A nanobody against the C-terminal domain of a mosquito glutathione S-transferase

The starting design was a nanobody that lay across the helices of its target, the C-terminal domain of an Anopheles gambiae glutathione S-transferase, and reached the loop at the target's end.

Target: DDWENLMIDTVVDTVNDFRLKIAIVAYEPDDMVKEKKMVTLNNEVIPFYLTKLNVIAKENNGHLVLGKPTWADVYFAGILDYLNYLTKTNLLENFPNLQEVVQKVLDNENVKAYIAKRPITEV

Starting nanobody: EVQLVESGGGVVQPGGSLRLSCAASGFPDPPIFMYWYRQAAGIERELIAAIIGSRIKYYVDSVKGRFTISRDNSENTMYLQMNSLRAEDTGLYYCATDLVLLGGSFIDYWGQGTLVTVSS

Backbone model:
Amino acid sequence: DDWENLMIDTVVDTVNDFRLKIAIVAYEPDDMVKEKKMVTLNNEVIPFYLTKLNVIAKENNGHLVLGKPTWADVYFAGILDYLNYLTKTNLLENFPNLQEVVQKVLDNENVKAYIAKRPITEV
Amino acid sequence: EVQLVESGGGVVQPGGSLRLSCAASGFPDPPIFMYWYRQAAGIERELIAAIIGSRIKYYVDSVKGRFTISRDNSENTMYLQMNSLRAEDTGLYYCATDLVLLGGSFIDYWGQGTLVTVSS
């Protein structure tokens, strides 16, 4: 329903905001500016988002919203390898509830089928 | 400019194999959602496989076990390994992607297609 869609959109916006904050630093062309931004990213931004999201995952029984599988889970799981590449770290190493979110997506064929059937505008 | 370019199509006998590639260029970030569709003559395009990120994979029943989708994030290239090809696999194969925008909306992009013909 519309309320559930709003809750999902809010979480996806949070995940997407996290991705963009990482990407802005990773693609900074000035090496000295990038180095300074990486310090803040690693020490403040990454812990802030992942700690918050890890608590959400615990409160939602291993999901990011609504206590059940949604495309927010799939989006988060789908960007993880990219974010690990950009940060050169294993971002979820110390976040077991987020590890569970990702593992449930990888193990659940029905969740993958749900997301893969999203409507696509014809060319 | 944003571009998806398919390659690897060709003519193959039943039971044979082909590997399709889809090169993505001009995107600000690597696309997260990537898809293979196919279109046989006189039929609407149908989704056959999807990959989300690098590890989340989906296949329709008619290709499951025979086709494998994969991607190389460092090169923005997606692949479709097609084994045990059948005559009904003949068609134009399209690569497609969704770019997710803030607020959950998205923009679809399509390649031009690569032709696969399975005939004896």

Nothing was measured in a laboratory: all structures and outcomes were computed predictions. Residues are numbered sequentially along each chain, not by an antibody scheme.

In CDR1, Asp29 formed a salt bridge with target Arg19, while Pro30, Ile32 and Phe33 covered a hydrophobic patch made of target Trp71, Tyr75, Ile79 and Tyr82. In CDR2, Ser54 and Arg55 engaged target Asp81, flanked by the nonpolar Ile52 and Ile56. CDR3 met target Asn16, Trp71, Tyr75 and Thr121, and framework Tyr37 and Trp110 rested on target Ile120. Each mutant was built from and compared with the incumbent, the best design up to that point.

1. The CDR3 mutant L99N/I107G/D108Y scored level with the starting design, which remained the incumbent. Tyr108 traded the aspartate's hydrogen bond to target Thr121 for packing against Ile120 and Thr121, perhaps an even exchange. Position 99 stayed unengaged, and Gly107 only grazed target Val123.

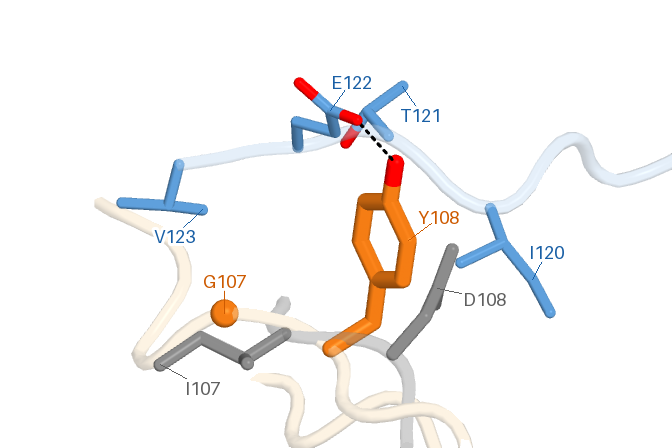
D108Y and I107G beside target Ile120, Thr121 and Val123, with old side chains gray, new ones orange and target residues blue. Throughout, dashed lines are the polar contacts of just the one model drawn; the text counts only contacts that most of the models share.

2. With K57Y and D98K, predicted affinity fell sharply. Lys57 in CDR2 had brushed target Glu109 and Lys112, and Asp98 in CDR3 had no lasting partner. The mutant could not be placed reliably on the target, and those sparse contacts did not explain why.

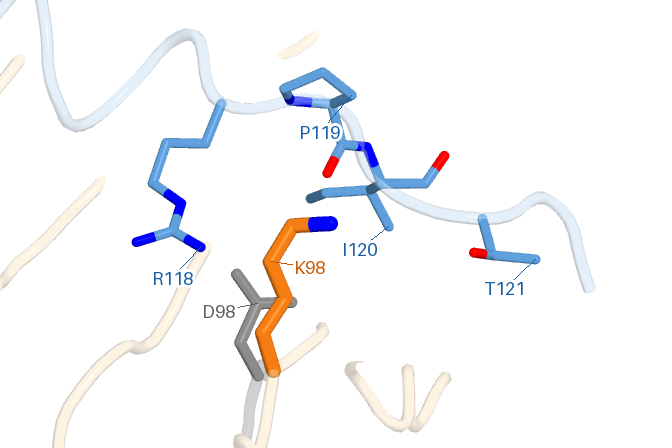
D98K, overlaid on the earlier pose, near target Arg118, Pro119 and Ile120.

3. I32E was predicted to weaken binding greatly. Ile32 in CDR1 had nestled against target Tyr75 and Ile79, and with glutamate no dependable complex emerged. The likely cause was the cost of stripping water from a carboxylate on a hydrophobic surface.

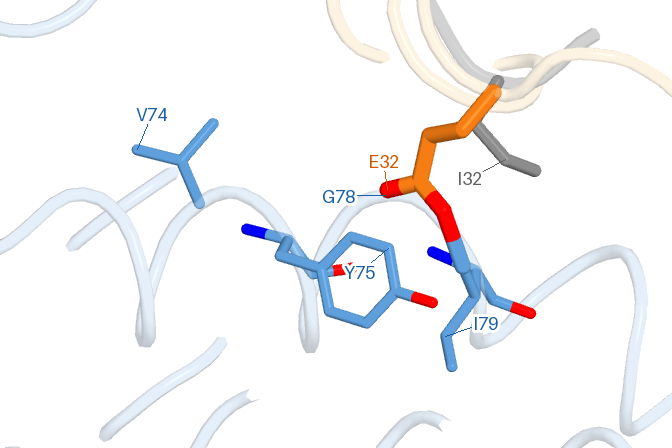
I32E with target Val74, Tyr75, Gly78 and Ile79.

4. P30L left predicted affinity about unchanged and was not kept. Leucine preserved this CDR1 position's packing against target Tyr82, and its backbone gained a hydrogen bond to target Arg19. Nearby Ile32 exchanged target Tyr75 for Arg19, so contacts seemed to be redistributed without net benefit.

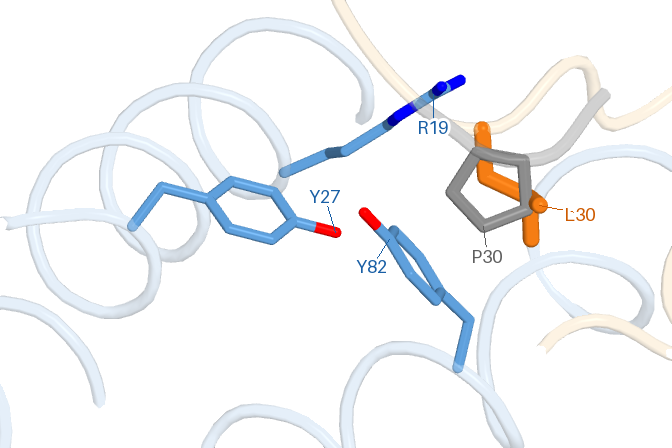
P30L among target Arg19, Tyr27 and Tyr82.

5. The P30S/K57W mutant scored far below the incumbent. Its placement was uncertain. Serine may have offered target Tyr82 too little nonpolar surface, or tryptophan may have fitted poorly near target Glu109 and Lys112; the two effects could not be separated.

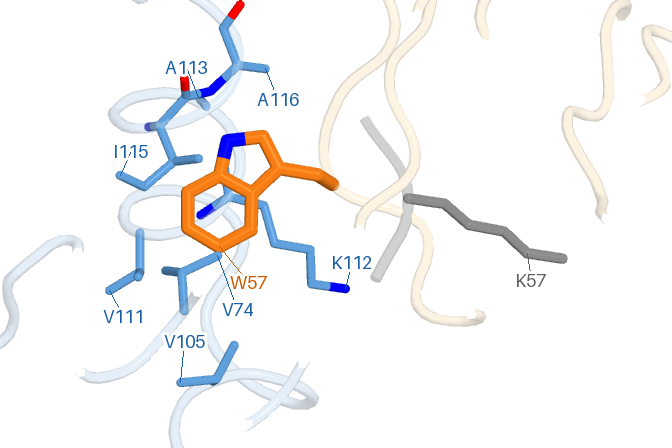
K57W, superimposed on the earlier pose, near target Lys112, Ile115 and Ala116.

6. G53T with L101Y was expected to reduce affinity severely. Gly53 in CDR2 had lain just within reach of target Gly78, and Leu101 in CDR3 had skimmed target Asn16. Both mutations added bulk, so crowding was plausible, but there was no trustworthy model of the complex to show it.

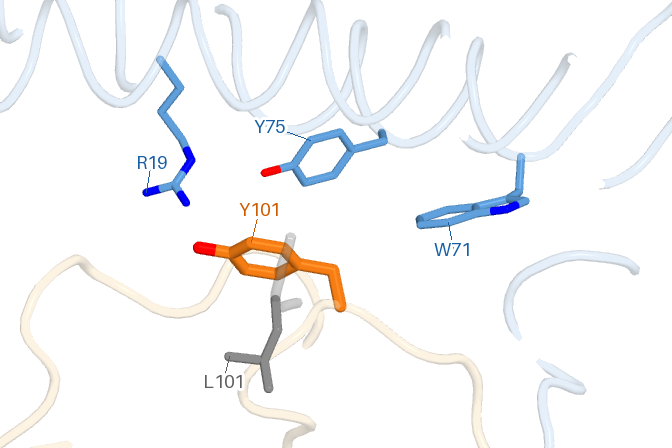
L101Y, laid over the earlier pose, with target Arg19, Trp71 and Tyr75.

7. D29E and L102P were predicted to strengthen binding, and this mutant became the incumbent. The longer Glu29 retained the salt bridge to target Arg19 and the hydrogen bond and packing with Tyr82. In CDR3, Pro102 gave up leucine's contact with target Asn16 and lightly touched Asp13. Elsewhere, Tyr58 settled against target Lys112 and Phe106 against target Trp71. Proline may have reshaped CDR3 favorably, though neither mutation was tested alone.

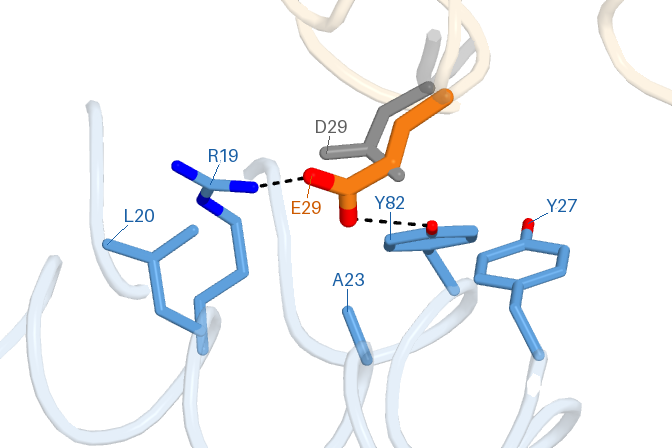
D29E alongside target Arg19, Tyr27 and Tyr82.

8. With S105R, predicted affinity rose, and the mutation was carried forward. Neither serine nor arginine at this CDR3 position held a steady contact with the target in this comparison, so the contacts left the gain unexplained.

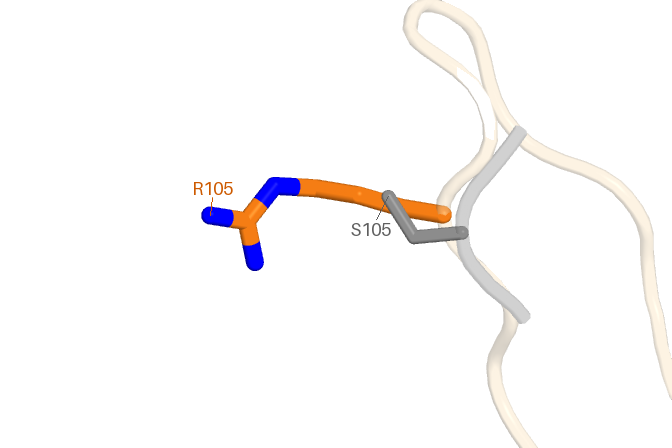
S105R, with no target residue close enough to be drawn.

9. R55S, Y58D and D98E together were predicted to diminish binding drastically. Serine removed the arginine that had paired with target Asp81 and leaned on Leu106, while Asp58 replaced a ring only lightly touching target Lys112. In the incumbent, Asp98 now formed a salt bridge with target Arg118, which a longer side chain might have disturbed. No reliable arrangement was found, and no single mutation could be blamed.

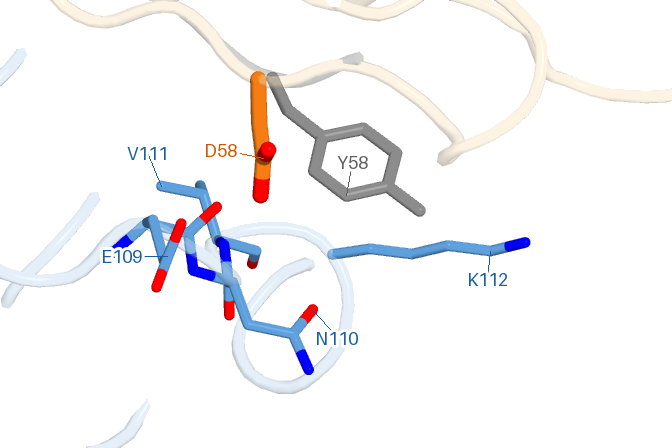
Y58D, overlaid on the earlier pose, near target Glu109 and Lys112.

10. Predicted affinity fell steeply with D98W and D108Y. Both aspartates had formed salt bridges with target Arg118. Trp98 instead lay against target Trp71 and Ile120, while Tyr108 met Ile120 and hydrogen-bonded to the backbone of target Pro119. The nanobody shifted, parting Arg55 from target Leu106 and Ile56 from target Val105. The new packing apparently did not repay the lost charge pairing and CDR2 contacts.

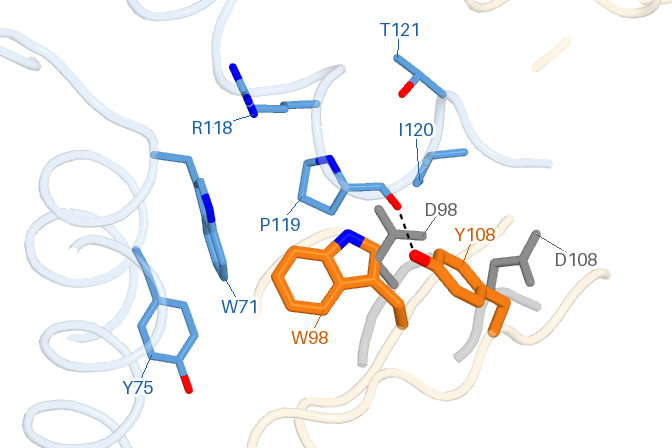
D98W and D108Y with target Trp71, Arg118, Pro119 and Ile120.

11. The P30F/Y109Q mutant scored far below the incumbent. Phe30 lost proline's contact with target Tyr82, although Phe33 gained one with target Ile115. Position 109 in CDR3 had no steady target partner in either form. Since leucine had been tolerated at position 30, the ring may have been too bulky, but an indirect effect of Gln109 was also possible.

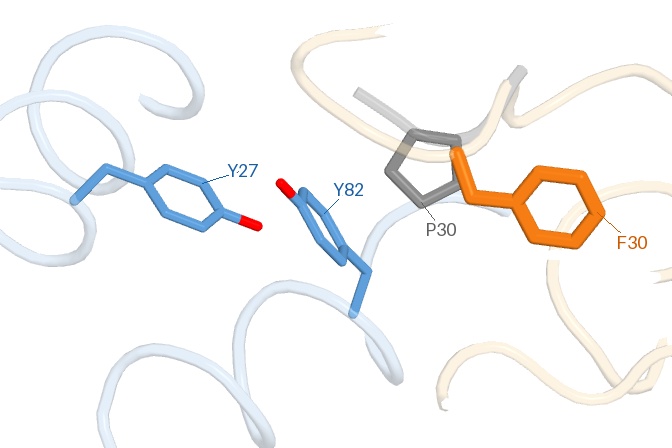
P30F near target Tyr27 and Tyr82.

12. I52T with G103Y was predicted to weaken binding greatly. Ile52 in CDR2 had contacted target Val74 and Ile115, and the backbone of Gly103 in CDR3 had hydrogen-bonded to target Asp13. The mutant's position was unresolved. A polar threonine among nonpolar neighbors could have been responsible, as could the loss of glycine's backbone freedom.

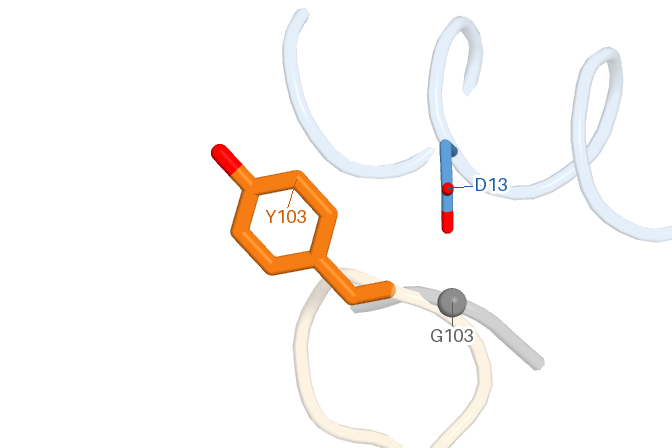
G103Y, superimposed on the earlier pose, beside target Asp13.

13. V100P was expected to reduce affinity. Val100 in CDR3 had sat against target Trp71 and Tyr75, whereas proline rested on target Asn16. Leaving aromatic rings for a polar amide probably cost hydrophobic contact.

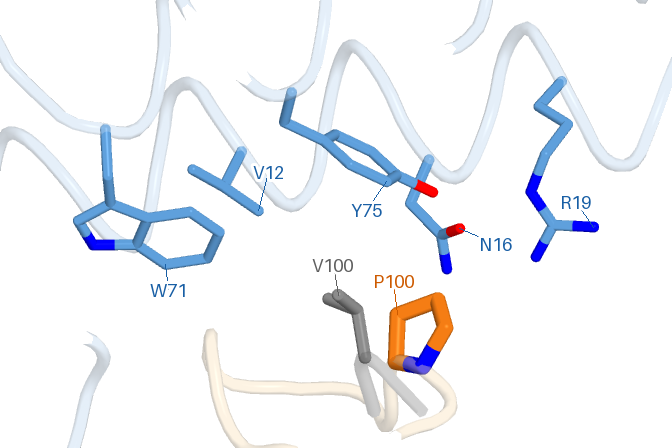
V100P among target Asn16, Trp71 and Tyr75.

14. The I56L/L101R/D108E mutant scored below the incumbent. In CDR2, Leu56 kept target Val105 but exchanged Ala77 for Leu106. Arg101 remained peripheral, and Glu108 held the salt bridge to target Arg118 while trading the Thr121 hydrogen bond for contact with Ile120. Arg105 gained a salt bridge to target Asp9, and both it and Phe106 engaged target Pro119, but Val100 left target Trp71. These mixed changes pointed to no single cause.

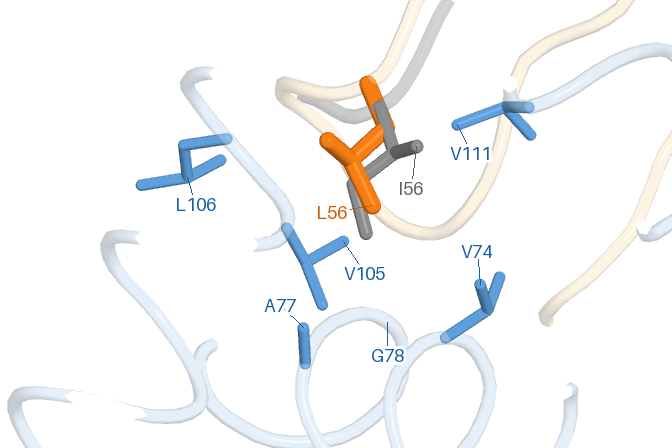
I56L with target Ala77, Val105, Leu106 and Val111.

15. I52L, V100P and D108Q were together predicted to boost binding, and all three passed into the new incumbent. Each site actually lost contacts: Leu52 kept target Ile115 but not Val74, Pro100 only skirted target Asn16, Arg19 and Tyr75, and Gln108 gave up the bonds to target Arg118 and Thr121. The gains lay in CDR1, where Phe33 reached target Gly78 and Ile79, and Ile32 took over from Glu29 in packing against target Tyr82. Better seating of CDR1 may have outweighed the losses. Because V100P alone had been unfavorable, its companions presumably offset or altered its effect.

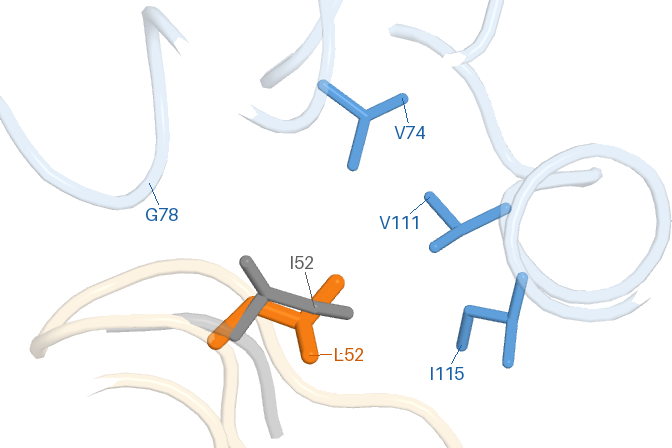
I52L beside target Val74, Val111 and Ile115.

16. P100A made no appreciable difference to predicted affinity, and proline was retained. Like proline, alanine only brushed target Asn16 and Arg19, suggesting that the ring contributed little in this setting.

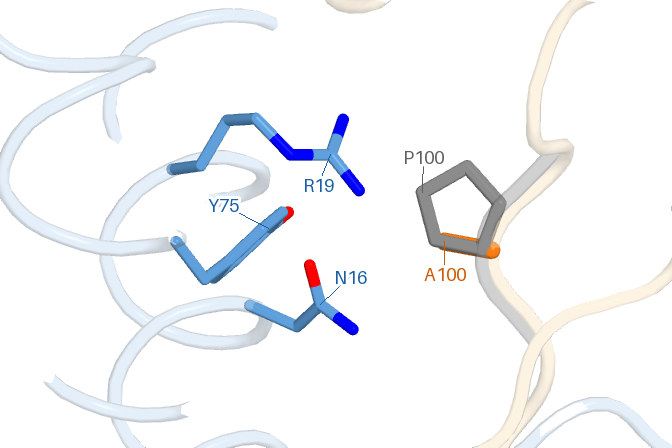
P100A near target Asn16, Arg19 and Tyr75.

17. With P102L, I107L and Q108R, predicted affinity fell. The two leucines reproduced their predecessors' contacts, marginal with target Asp13 and closer with target Val123. Arg108 gained packing against target Ile120 and a backbone hydrogen bond with Thr121, but brought its positive charge near target Arg118. Repulsion was a plausible cause, as Tyr35 and Asp98 both lost their packing against that arginine. Leu101 also left target Thr121.

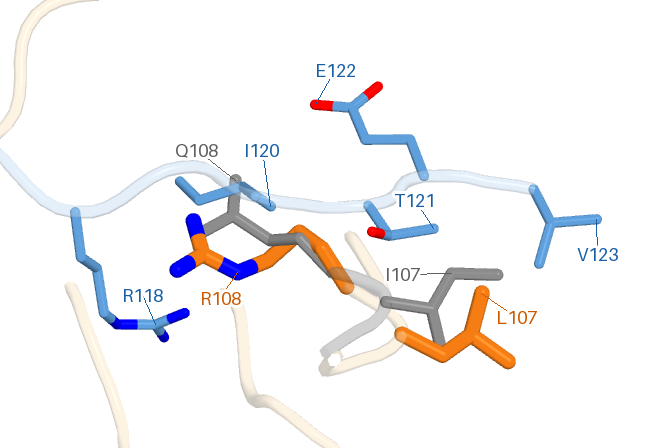
Q108R and I107L with target Arg118, Ile120, Thr121 and Val123.

The best design was mutant 15, which carried D29E, I52L, V100P, L102P, S105R and D108Q. It scored far above the starting design, and its interface was predicted with confidence.

Final nanobody: EVQLVESGGGVVQPGGSLRLSCAASGFPEPPIFMYWYRQAAGIERELIAAILGSRIKYYVDSVKGRFTISRDNSENTMYLQMNSLRAEDTGLYYCATDLPLPGGRFIQYWGQGTLVTVSS

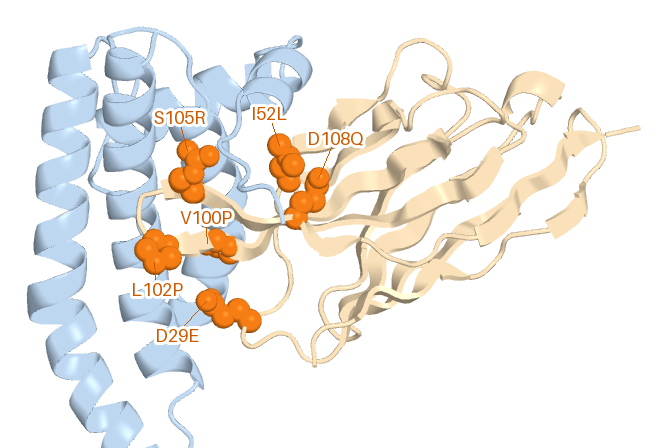
The whole final complex, with the target pale blue, the nanobody pale orange and side chains that differ from the start as orange spheres.

The predictions favored a hydrophobic center. Nanobody Pro30, Ile32, Phe33 and Phe106 covered the target's Trp71, Tyr75, Ile79 and Tyr82, while aliphatic residues at positions 52 and 56 met target Ile115, Val105 and Leu106. Complementary charges surrounded this center: an acid at 29 for target Arg19, Arg55 for target Asp81, Asp98 (assisted by Tyr35) for target Arg118 and, in the final model, Arg105 for target Asp9. CDR3 added backbone hydrogen bonds, from Gly103 and Gly104 to target Asp13 and from Phe106 to target Pro119 and Thr121.

The clearest thing to avoid was a negative charge at position 32. With less certainty, because the mutations came in groups, the predictions also disfavored serine or phenylalanine at 30, a positive charge at 108, larger residues at Gly53 or Gly103, and replacement of Arg55, Lys57 or Asp98. They favored keeping the hydrophobic center and its neighboring charges, with conservative changes in CDR1 and CDR2 and freer variation at the lightly engaged positions of CDR3.